# Mutating a nanobody against a Sphingomonas DUF4304 protein

The target, a DUF4304 domain-containing protein from Sphingomonas sp. LM7: MESKFKQVLAATSTTLKAAGFTKRGTSFRRKYDDNIAIIDFQKSTDNSAQALKFTINLGVISSKLLSRWDPEKLPSKQTVWEAPLRERIGTLAYGEDRWWTVTSNEPVSAIENEVTNLIETCAVPFLDQHQSDNALIAMWKRGNSPGLTEGQRVRNLSLLEGAN

The starting binder, a nanobody numbered sequentially rather than by an antibody scheme: QVQLQESGGGLVQAGGSLRLSCAASGTSSGIDFFGWYRQAPGKEREFVAAIIFGILIFYADSVKGRFTISRDNAKNTVYLQMNSLKPEDTAVYYCAVEDPKYNGPNDQEYWGQGTQVTVSS

Modelled complex:
Amino acid sequence: MESKFKQVLAATSTTLKAAGFTKRGTSFRRKYDDNIAIIDFQKSTDNSAQALKFTINLGVISSKLLSRWDPEKLPSKQTVWEAPLRERIGTLAYGEDRWWTVTSNEPVSAIENEVTNLIETCAVPFLDQHQSDNALIAMWKRGNSPGLTEGQRVRNLSLLEGAN
Amino acid sequence: QVQLQESGGGLVQAGGSLRLSCAASGTSSGIDFFGWYRQAPGKEREFVAAIIFGILIFYADSVKGRFTISRDNAKNTVYLQMNSLKPEDTAVYYCAVEDPKYNGPNDQEYWGQGTQVTVSS
């Protein structure tokens, strides 16, 4: 199953490299105006010898916000879990969480095709739209804050606008 | 469950001072994040100040140099000292704590009921 999971990563790699992402382990990262977009392949902790489950997390790290929040942290060292914008690909594409199961008994081509399509049509366009600080500020001003509580949204907005 | 109680609000003339308190109680054993927020009538809630792990302190630009956040760990209480108050500071002031969740986007937060601050000119 690990080799089939790596096939899924490889199948998406051409599209993601063309969109400016570089692969680091099971994550793909793209820098734009000092910010970092992340596409993170997350394996379930509930795997077996016969089945591996995974999902995909999207994130944007703002370098200005991070320096205001924790000046000792480097943007390149943060994971999607520290990102002030966080979204699951299934929620983005289908309105509900989506996990894929890779089994030793089945070909992985259907999963590769679905995942590649979601990355091209949903994930990359979403990150393109939200990777800038101005896009984050605009989204938070509208009350839209994937991955954040209301307090986090209000605080992050104040800190990021104040960094100007 | 964490319960928060704000106190110390009131009416004060411009240029005056007030000290707000936020006492935390309940089952939480490790509250590491306290924040102050405020909301004026007809406006959205806005960030005022935060203290994290008792050492990291942040202020909104509109209150820097006038407000000071501090924490008394023995009383599990956070304070907001508000000096040089302006009519623009008139709002209901809320304290909040955060309880982050791992491996997901669903952090939890808890809010107090609020305390009114009114600054007259």

The binder's framework rests on the target's helical stretch from Gly151 to Ser158. CDR2 covers the target's Arg68 and Trp69, while acidic CDR3 side chains meet target residues from Thr149 to Arg155.

All structures and binding changes here are predictions, not measurements. Each round mutates the best binder so far, called the reference, and is compared with it.

## Round 1

In CDR3, Gly104 grazes the target's Arg86 and Asp107 hydrogen-bonds to its Gln152. What's the verdict on Gly104Ile + Asp107Glu?

Result: Unfavourable, with weaker predicted binding. Ile104 packs against the target's Trp81, but Glu107 has no lasting partner. The longer acid may overshoot, though neither mutation is tested alone.

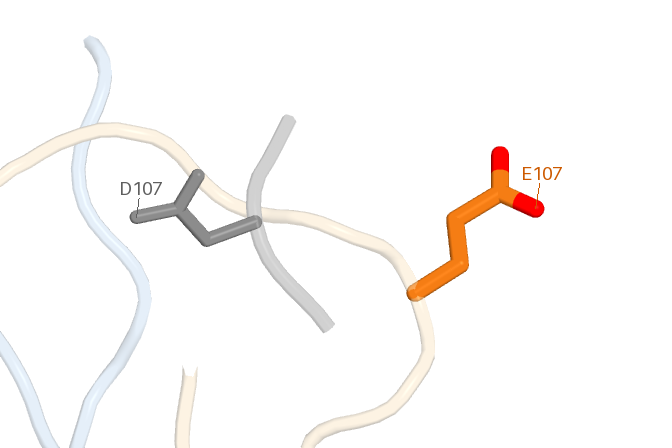
Asp107Glu, with the old binder overlaid on the new pose; close-ups show old side chains gray, new ones orange and target residues, when near enough, blue. These views use one predicted model apiece and draw its polar contacts as dashes; the text counts only contacts that most of the models share.

## Round 2

Ile57, in CDR2, makes no stable target contact. Does Ile57Thr sacrifice binding strength?

Result: No, predicted strength improves, and this becomes the reference. Thr57 makes no stable contact either, so the gain has no direct explanation. The binder's Asp61 trades its salt bridge with the target's Arg68 for contacts with Gly162 and Ala163.

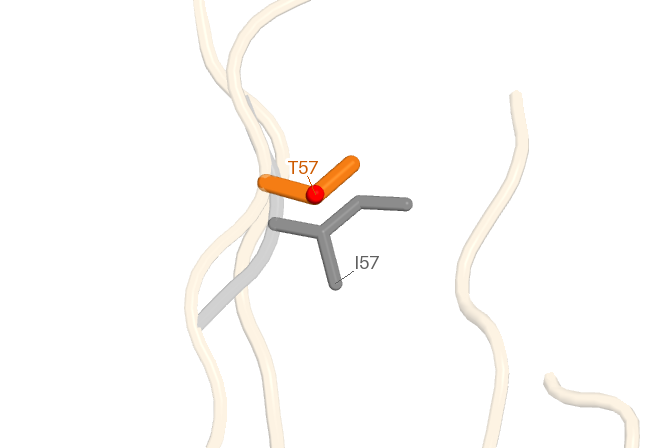
Ile57Thr, with no target residue near enough to draw.

## Round 3

Glu109, in CDR3, hydrogen-bonds to the target's Thr149 and the backbone of Glu150 and Gly151. What does Glu109Asn do to the interaction?

Result: It greatly loosens the predicted interaction, and no reliable pose emerges. Backbone NH groups at a helix start suit a carboxylate, which the shorter, neutral asparagine probably cannot replace.

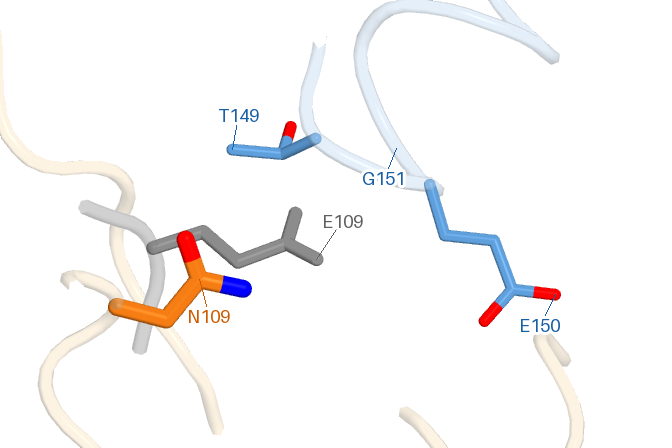
Glu109Asn beside target Thr149, Glu150 and Gly151.

## Round 4

Glu109 also packs against the target's Thr149. Can Glu109Ala be regarded as beneficial for engagement?

Result: No, it is predicted to be highly detrimental, leaving the pose uncertain. A methyl group cannot hydrogen-bond, so the likely anchor is gone.

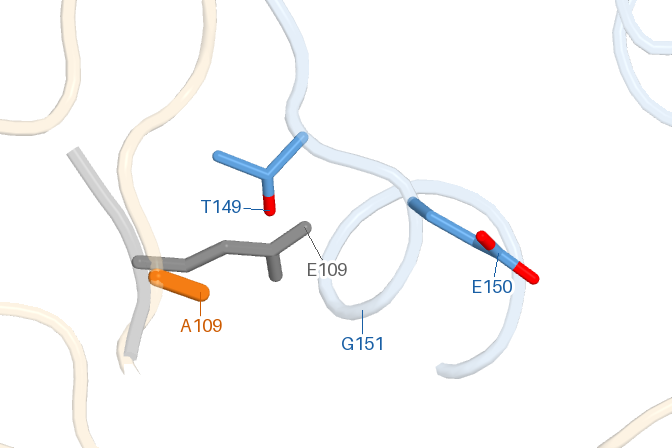
Glu109Ala overlaid on the earlier pose, near target Thr149, Glu150 and Gly151.

## Round 5

In the reference, Asp107 forms a salt bridge with the target's Arg86 and hydrogen-bonds to its Gln152. What's the verdict on Asp107Asn?

Result: Unfavourable, as computed binding weakens. Asn107 keeps the hydrogen bond but loses the salt bridge, suggesting that charge matters. The pose shifts, and the binder's Glu98 leaves the target's Gln152.

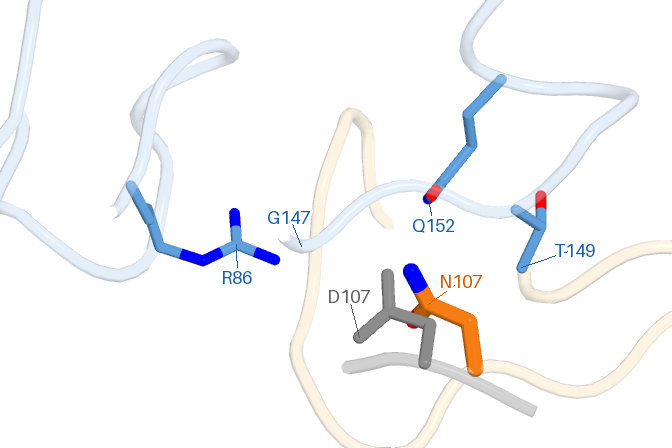
Asp107Asn with target Arg86, Thr149 and Gln152.

## Round 6

Glu98, in CDR3, hydrogen-bonds to the target's Gln152 and pairs with its Arg155. Does Glu98Asp sacrifice binding strength?

Result: Yes, much of the predicted strength goes, and the binder cannot be placed confidently. The charge is unchanged, so shorter reach is the likely problem.

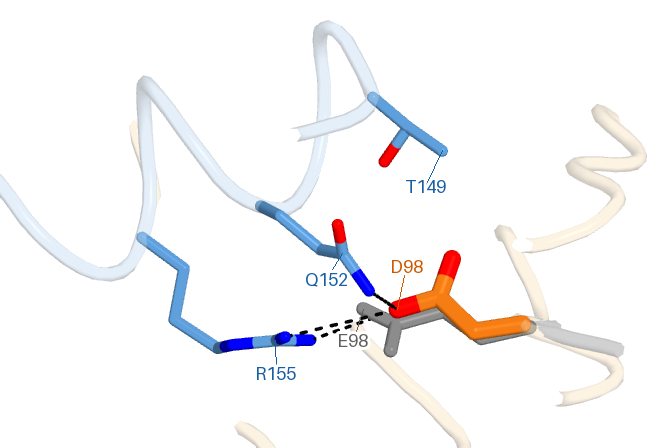
Glu98Asp with target Thr149, Gln152 and Arg155.

## Round 7

Glu98 meets the target's Gln152 and Arg155, and Glu109 its Thr149 to Gly151. What does Glu98Asp + Glu109Asp do to the interaction?

Result: It sharply loosens the modelled interaction, with no dependable pose. Glu98Asp does that alone, so the effect of Asp109 is unresolved.

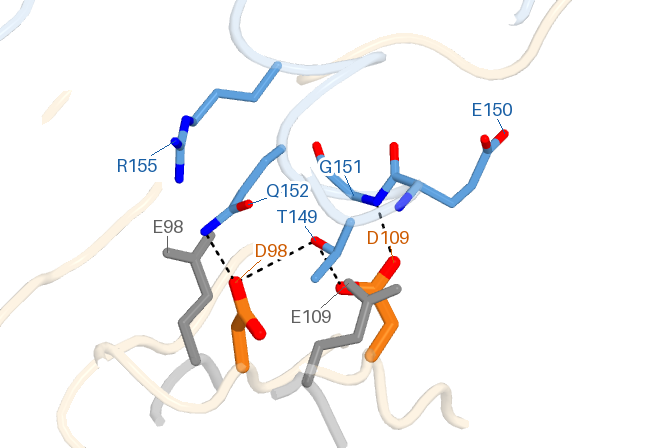
Glu98Asp + Glu109Asp near target Thr149 to Gln152 and Arg155.

## Round 8

Asp107 links the target's Arg86 and Gln152. Is Asp107His beneficial for engagement?

Result: No, it is predicted to be detrimental. His107 rests against the target's Thr149 and Gln152 in a shifted pose. That packing apparently cannot replace the salt bridge and hydrogen bond.

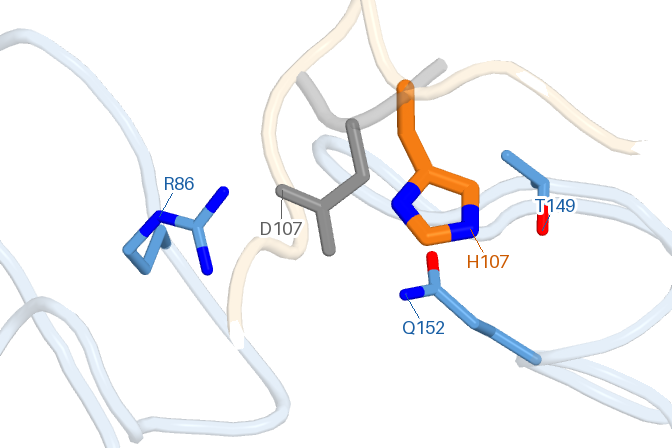
Asp107His with target Arg86, Thr149 and Gln152.

## Round 9

Phe58, in CDR2, lies against the target's Arg68 and Trp69, while Gln108, in CDR3, brushes its Thr149. What's the verdict on Phe58Tyr + Gln108Ser?

Result: Unfavourable, with lower predicted affinity. The pose moves, and Tyr58 keeps the target's Trp69 but loses Arg68; Ser108 still brushes Thr149. The added hydroxyl at 58 may fit poorly, but either mutation could be responsible.

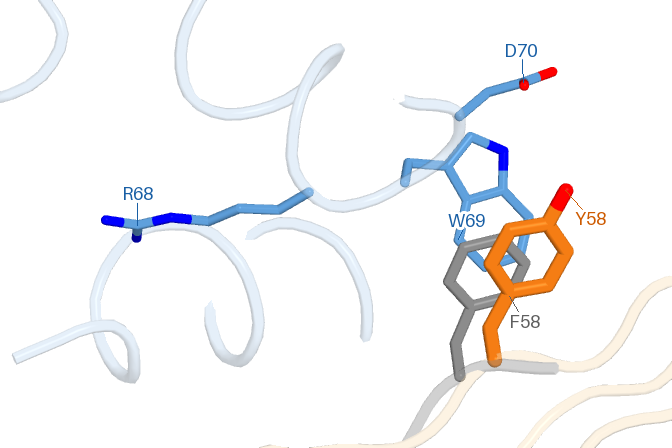
Phe58Tyr with target Arg68, Trp69 and Asp70.

## Round 10

Tyr59, in CDR2, only skims the target's Leu159. Does Tyr59Leu sacrifice binding strength?

Result: Yes, predicted strength falls. Leu59 has no persistent target contact, but so small a change explains little. The tyrosine may support the binder's own structure.

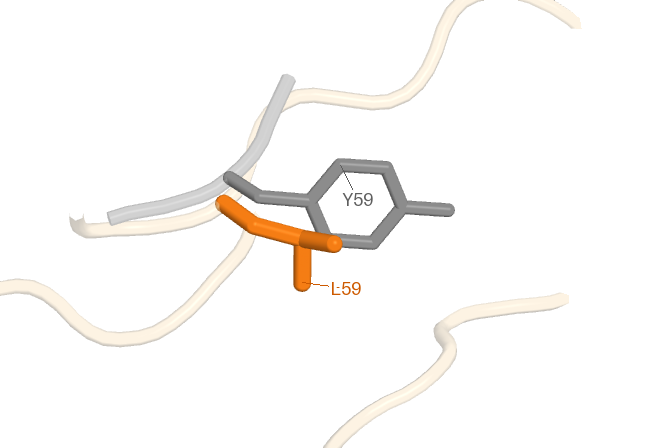
Tyr59Leu, with no target residue close enough to show.

## Round 11

Phe33, in CDR1, packs against the target's Trp69 and Arg155; Tyr102, in CDR3, has no regular partner. What does Phe33Trp + Tyr102Asn do to the interaction?

Result: It loosens the predicted interaction. Trp33 retains only the target's Arg155, and Asn102 finds no partner. The larger ring may fit less well, though the two effects cannot be separated.

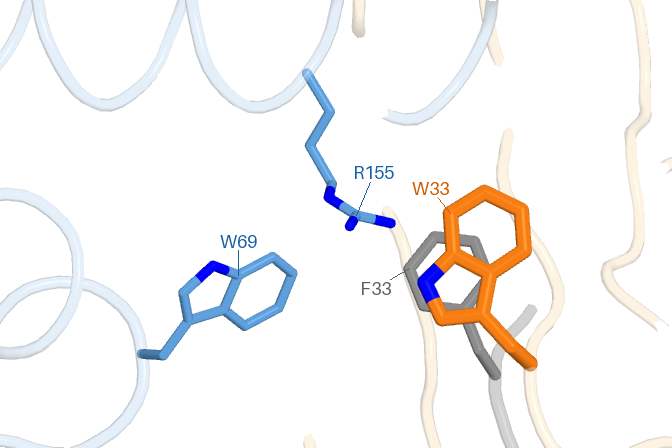
Phe33Trp with target Trp69 and Arg155.

## Round 12

The backbone of Pro105, in CDR3, hydrogen-bonds to the target's Arg86. Is Pro105Arg beneficial for engagement?

Result: No, it is predicted to be inconsequential, and the reference stands. Arg105 keeps the backbone bond and packs against the target's Arg88, where charge repulsion may cancel any gain.

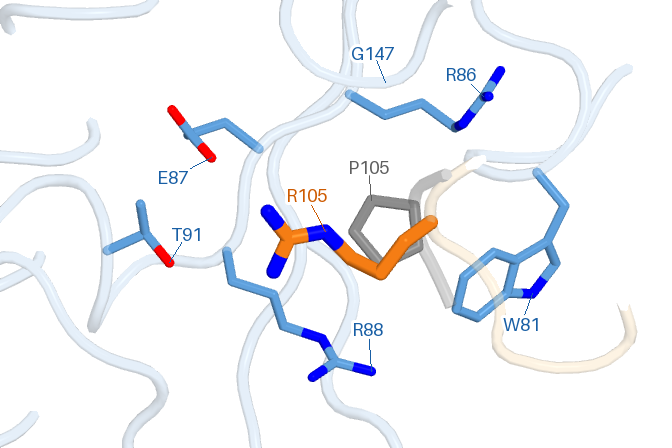
Pro105Arg with target Trp81, Arg86 and Arg88.

## Round 13

Phe58 covers the target's Arg68 and Trp69. What's the verdict on Phe58Ala?

Result: Strongly favourable: predicted binding improves greatly, giving a new reference. Ala58 fits against the target's Trp69 and Leu159. The binder's Thr57 gains a backbone-to-backbone hydrogen bond with the target's Asp70, and binder Leu56 reaches target Pro71. Removing the ring probably lets CDR2 settle closer.

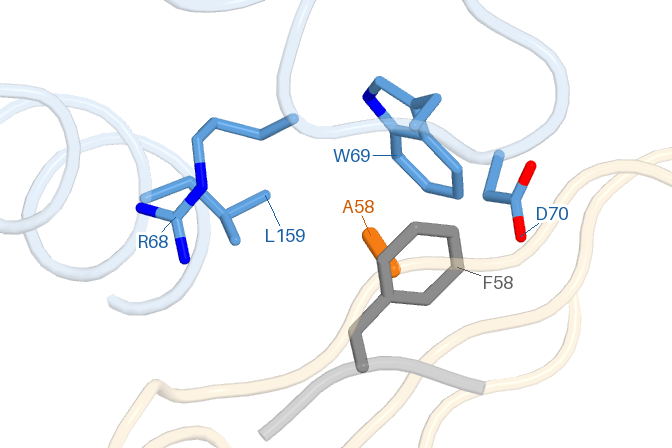
Phe58Ala with target Arg68, Trp69, Asp70 and Leu159.

## Round 14

Pro105 now leans on the target's Arg88, while Glu109 hydrogen-bonds to its Thr149 and Gly151 backbone. Does Pro105Val + Glu109Tyr sacrifice binding strength?

Result: Yes, predicted strength drops steeply, with no trustworthy pose. Earlier rounds point to losing Glu109, although Val105 may contribute.

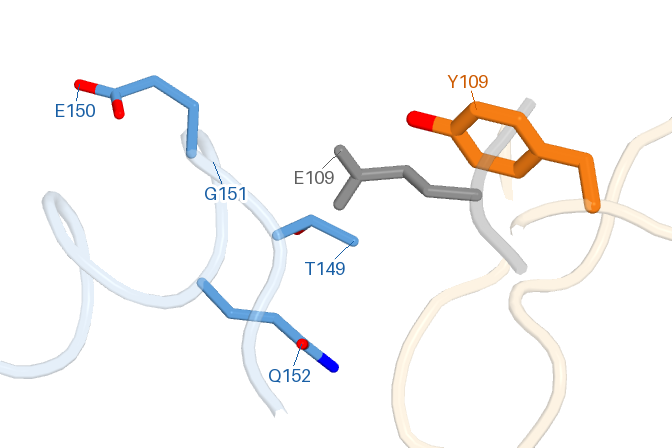
Glu109Tyr beside target Thr149 to Gln152.

## Round 15

Ile52, in CDR2, sits against the target's Trp69. What does Ile52Leu do to the interaction?

Result: Nothing notable; the predicted interaction holds, and the reference stays. Leu52 makes the same contact, so either greasy side chain seems adequate.

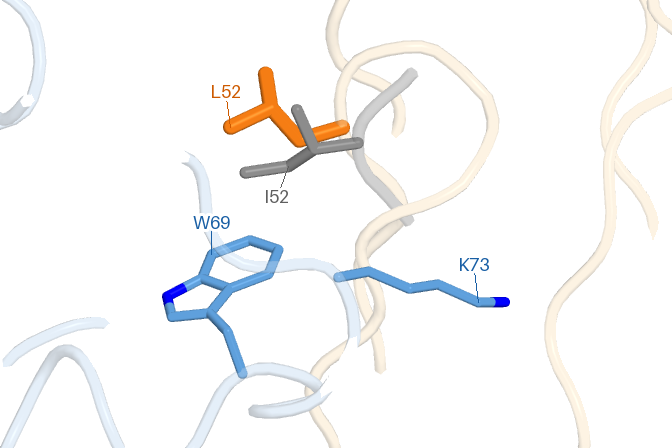
Ile52Leu with target Trp69 and Lys73.

## Round 16

Phe33 now packs only against the target's Arg155. Is Phe33Ile beneficial for engagement?

Result: No, the computed effect is negligible, and it is not kept. Ile33 hardly reaches the target's Arg155, suggesting the ring adds little in this reference.

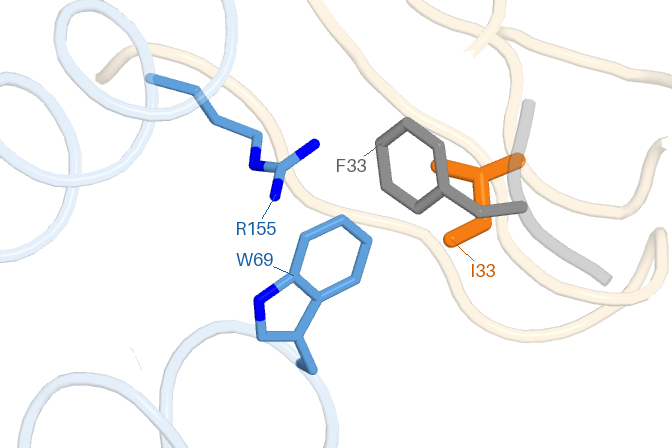
Phe33Ile with target Trp69 and Arg155.

## Round 17

Glu98 still hydrogen-bonds to the target's Gln152 and forms a salt bridge with its Arg155. What's the verdict on Glu98Arg?

Result: Unfavourable, with weaker binding expected. Arg98 loses both bonds and merely grazes the target's Gln152. A positive charge probably sits badly near the target's Arg155.

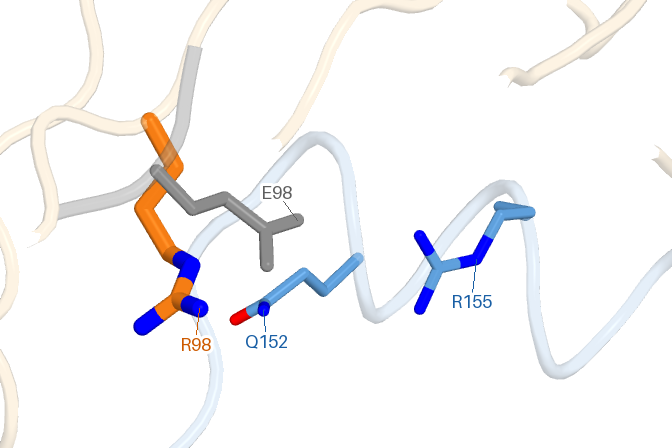
Glu98Arg with target Gln152 and Arg155.

## Round 18

Leu56, in CDR2, packs against the target's Pro71 and Lys73, while Glu98 engages its Gln152 and Arg155. Does Leu56Phe + Glu98Gln sacrifice binding strength?

Result: No, predicted strength improves, and both mutations join the reference. Phe56 keeps the same partners, perhaps covering them more fully. Gln98 packs against the target's Thr149 and Gln152 without a salt bridge, suggesting that length matters more here than negative charge. Neither mutation can be credited alone.

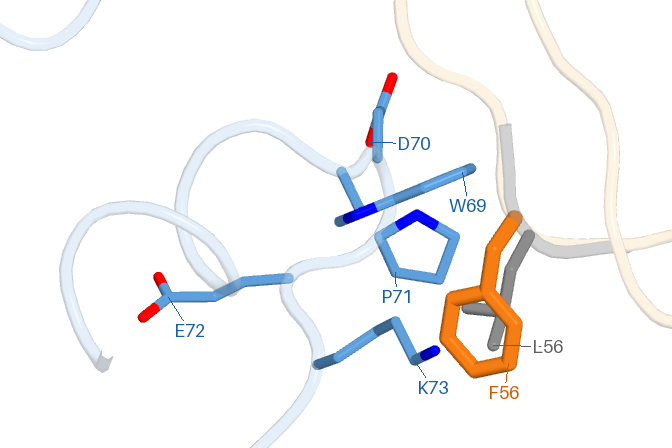
Leu56Phe with target Trp69, Pro71 and Lys73.

## What the target wants

The best design carries Leu56Phe + Ile57Thr + Phe58Ala + Glu98Gln. Its modelled interface is confident, and it is predicted to bind far better than the start.

Final sequence: QVQLQESGGGLVQAGGSLRLSCAASGTSSGIDFFGWYRQAPGKEREFVAAIIFGIFTAYADSVKGRFTISRDNAKNTVYLQMNSLKPEDTAVYYCAVQDPKYNGPNDQEYWGQGTQVTVSS

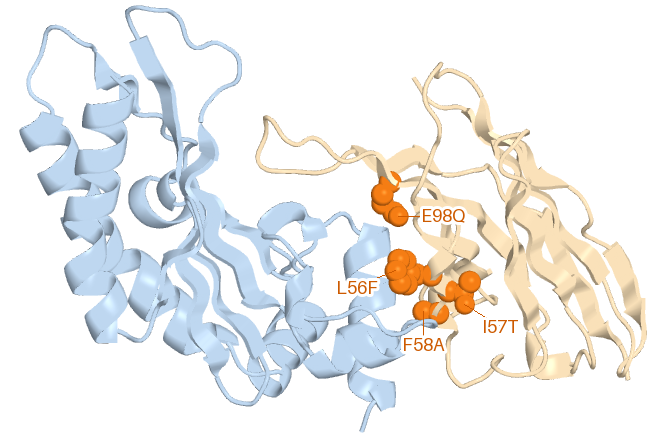
The final complex, with the target pale blue, the binder pale orange and mutated side chains as orange spheres.

In CDR3, the predictions favour Glu109 against the target's Thr149 and Gly151 backbone, and Asp107 between its Arg86 and Gln152. Binder position 98 suits glutamate or, at least alongside Phe56, glutamine.

In CDR2, they favour a small residue at 58 against the target's Trp69 and Leu159, threonine at 57 with its backbone bonded to target Asp70, and hydrophobic side chains at 52 and 56 over the target's Trp69, Pro71 and Lys73. The framework aromatics Tyr37, Phe47 and Trp111 cover the target's helix from Gly151 to Leu159, though they go untested.

Binder positions 33 and 105 tolerate some change. The predictions argue against replacing Glu109 or Asp107, and against aspartate or arginine at 98, leucine at 59 and a bulky ring at 58.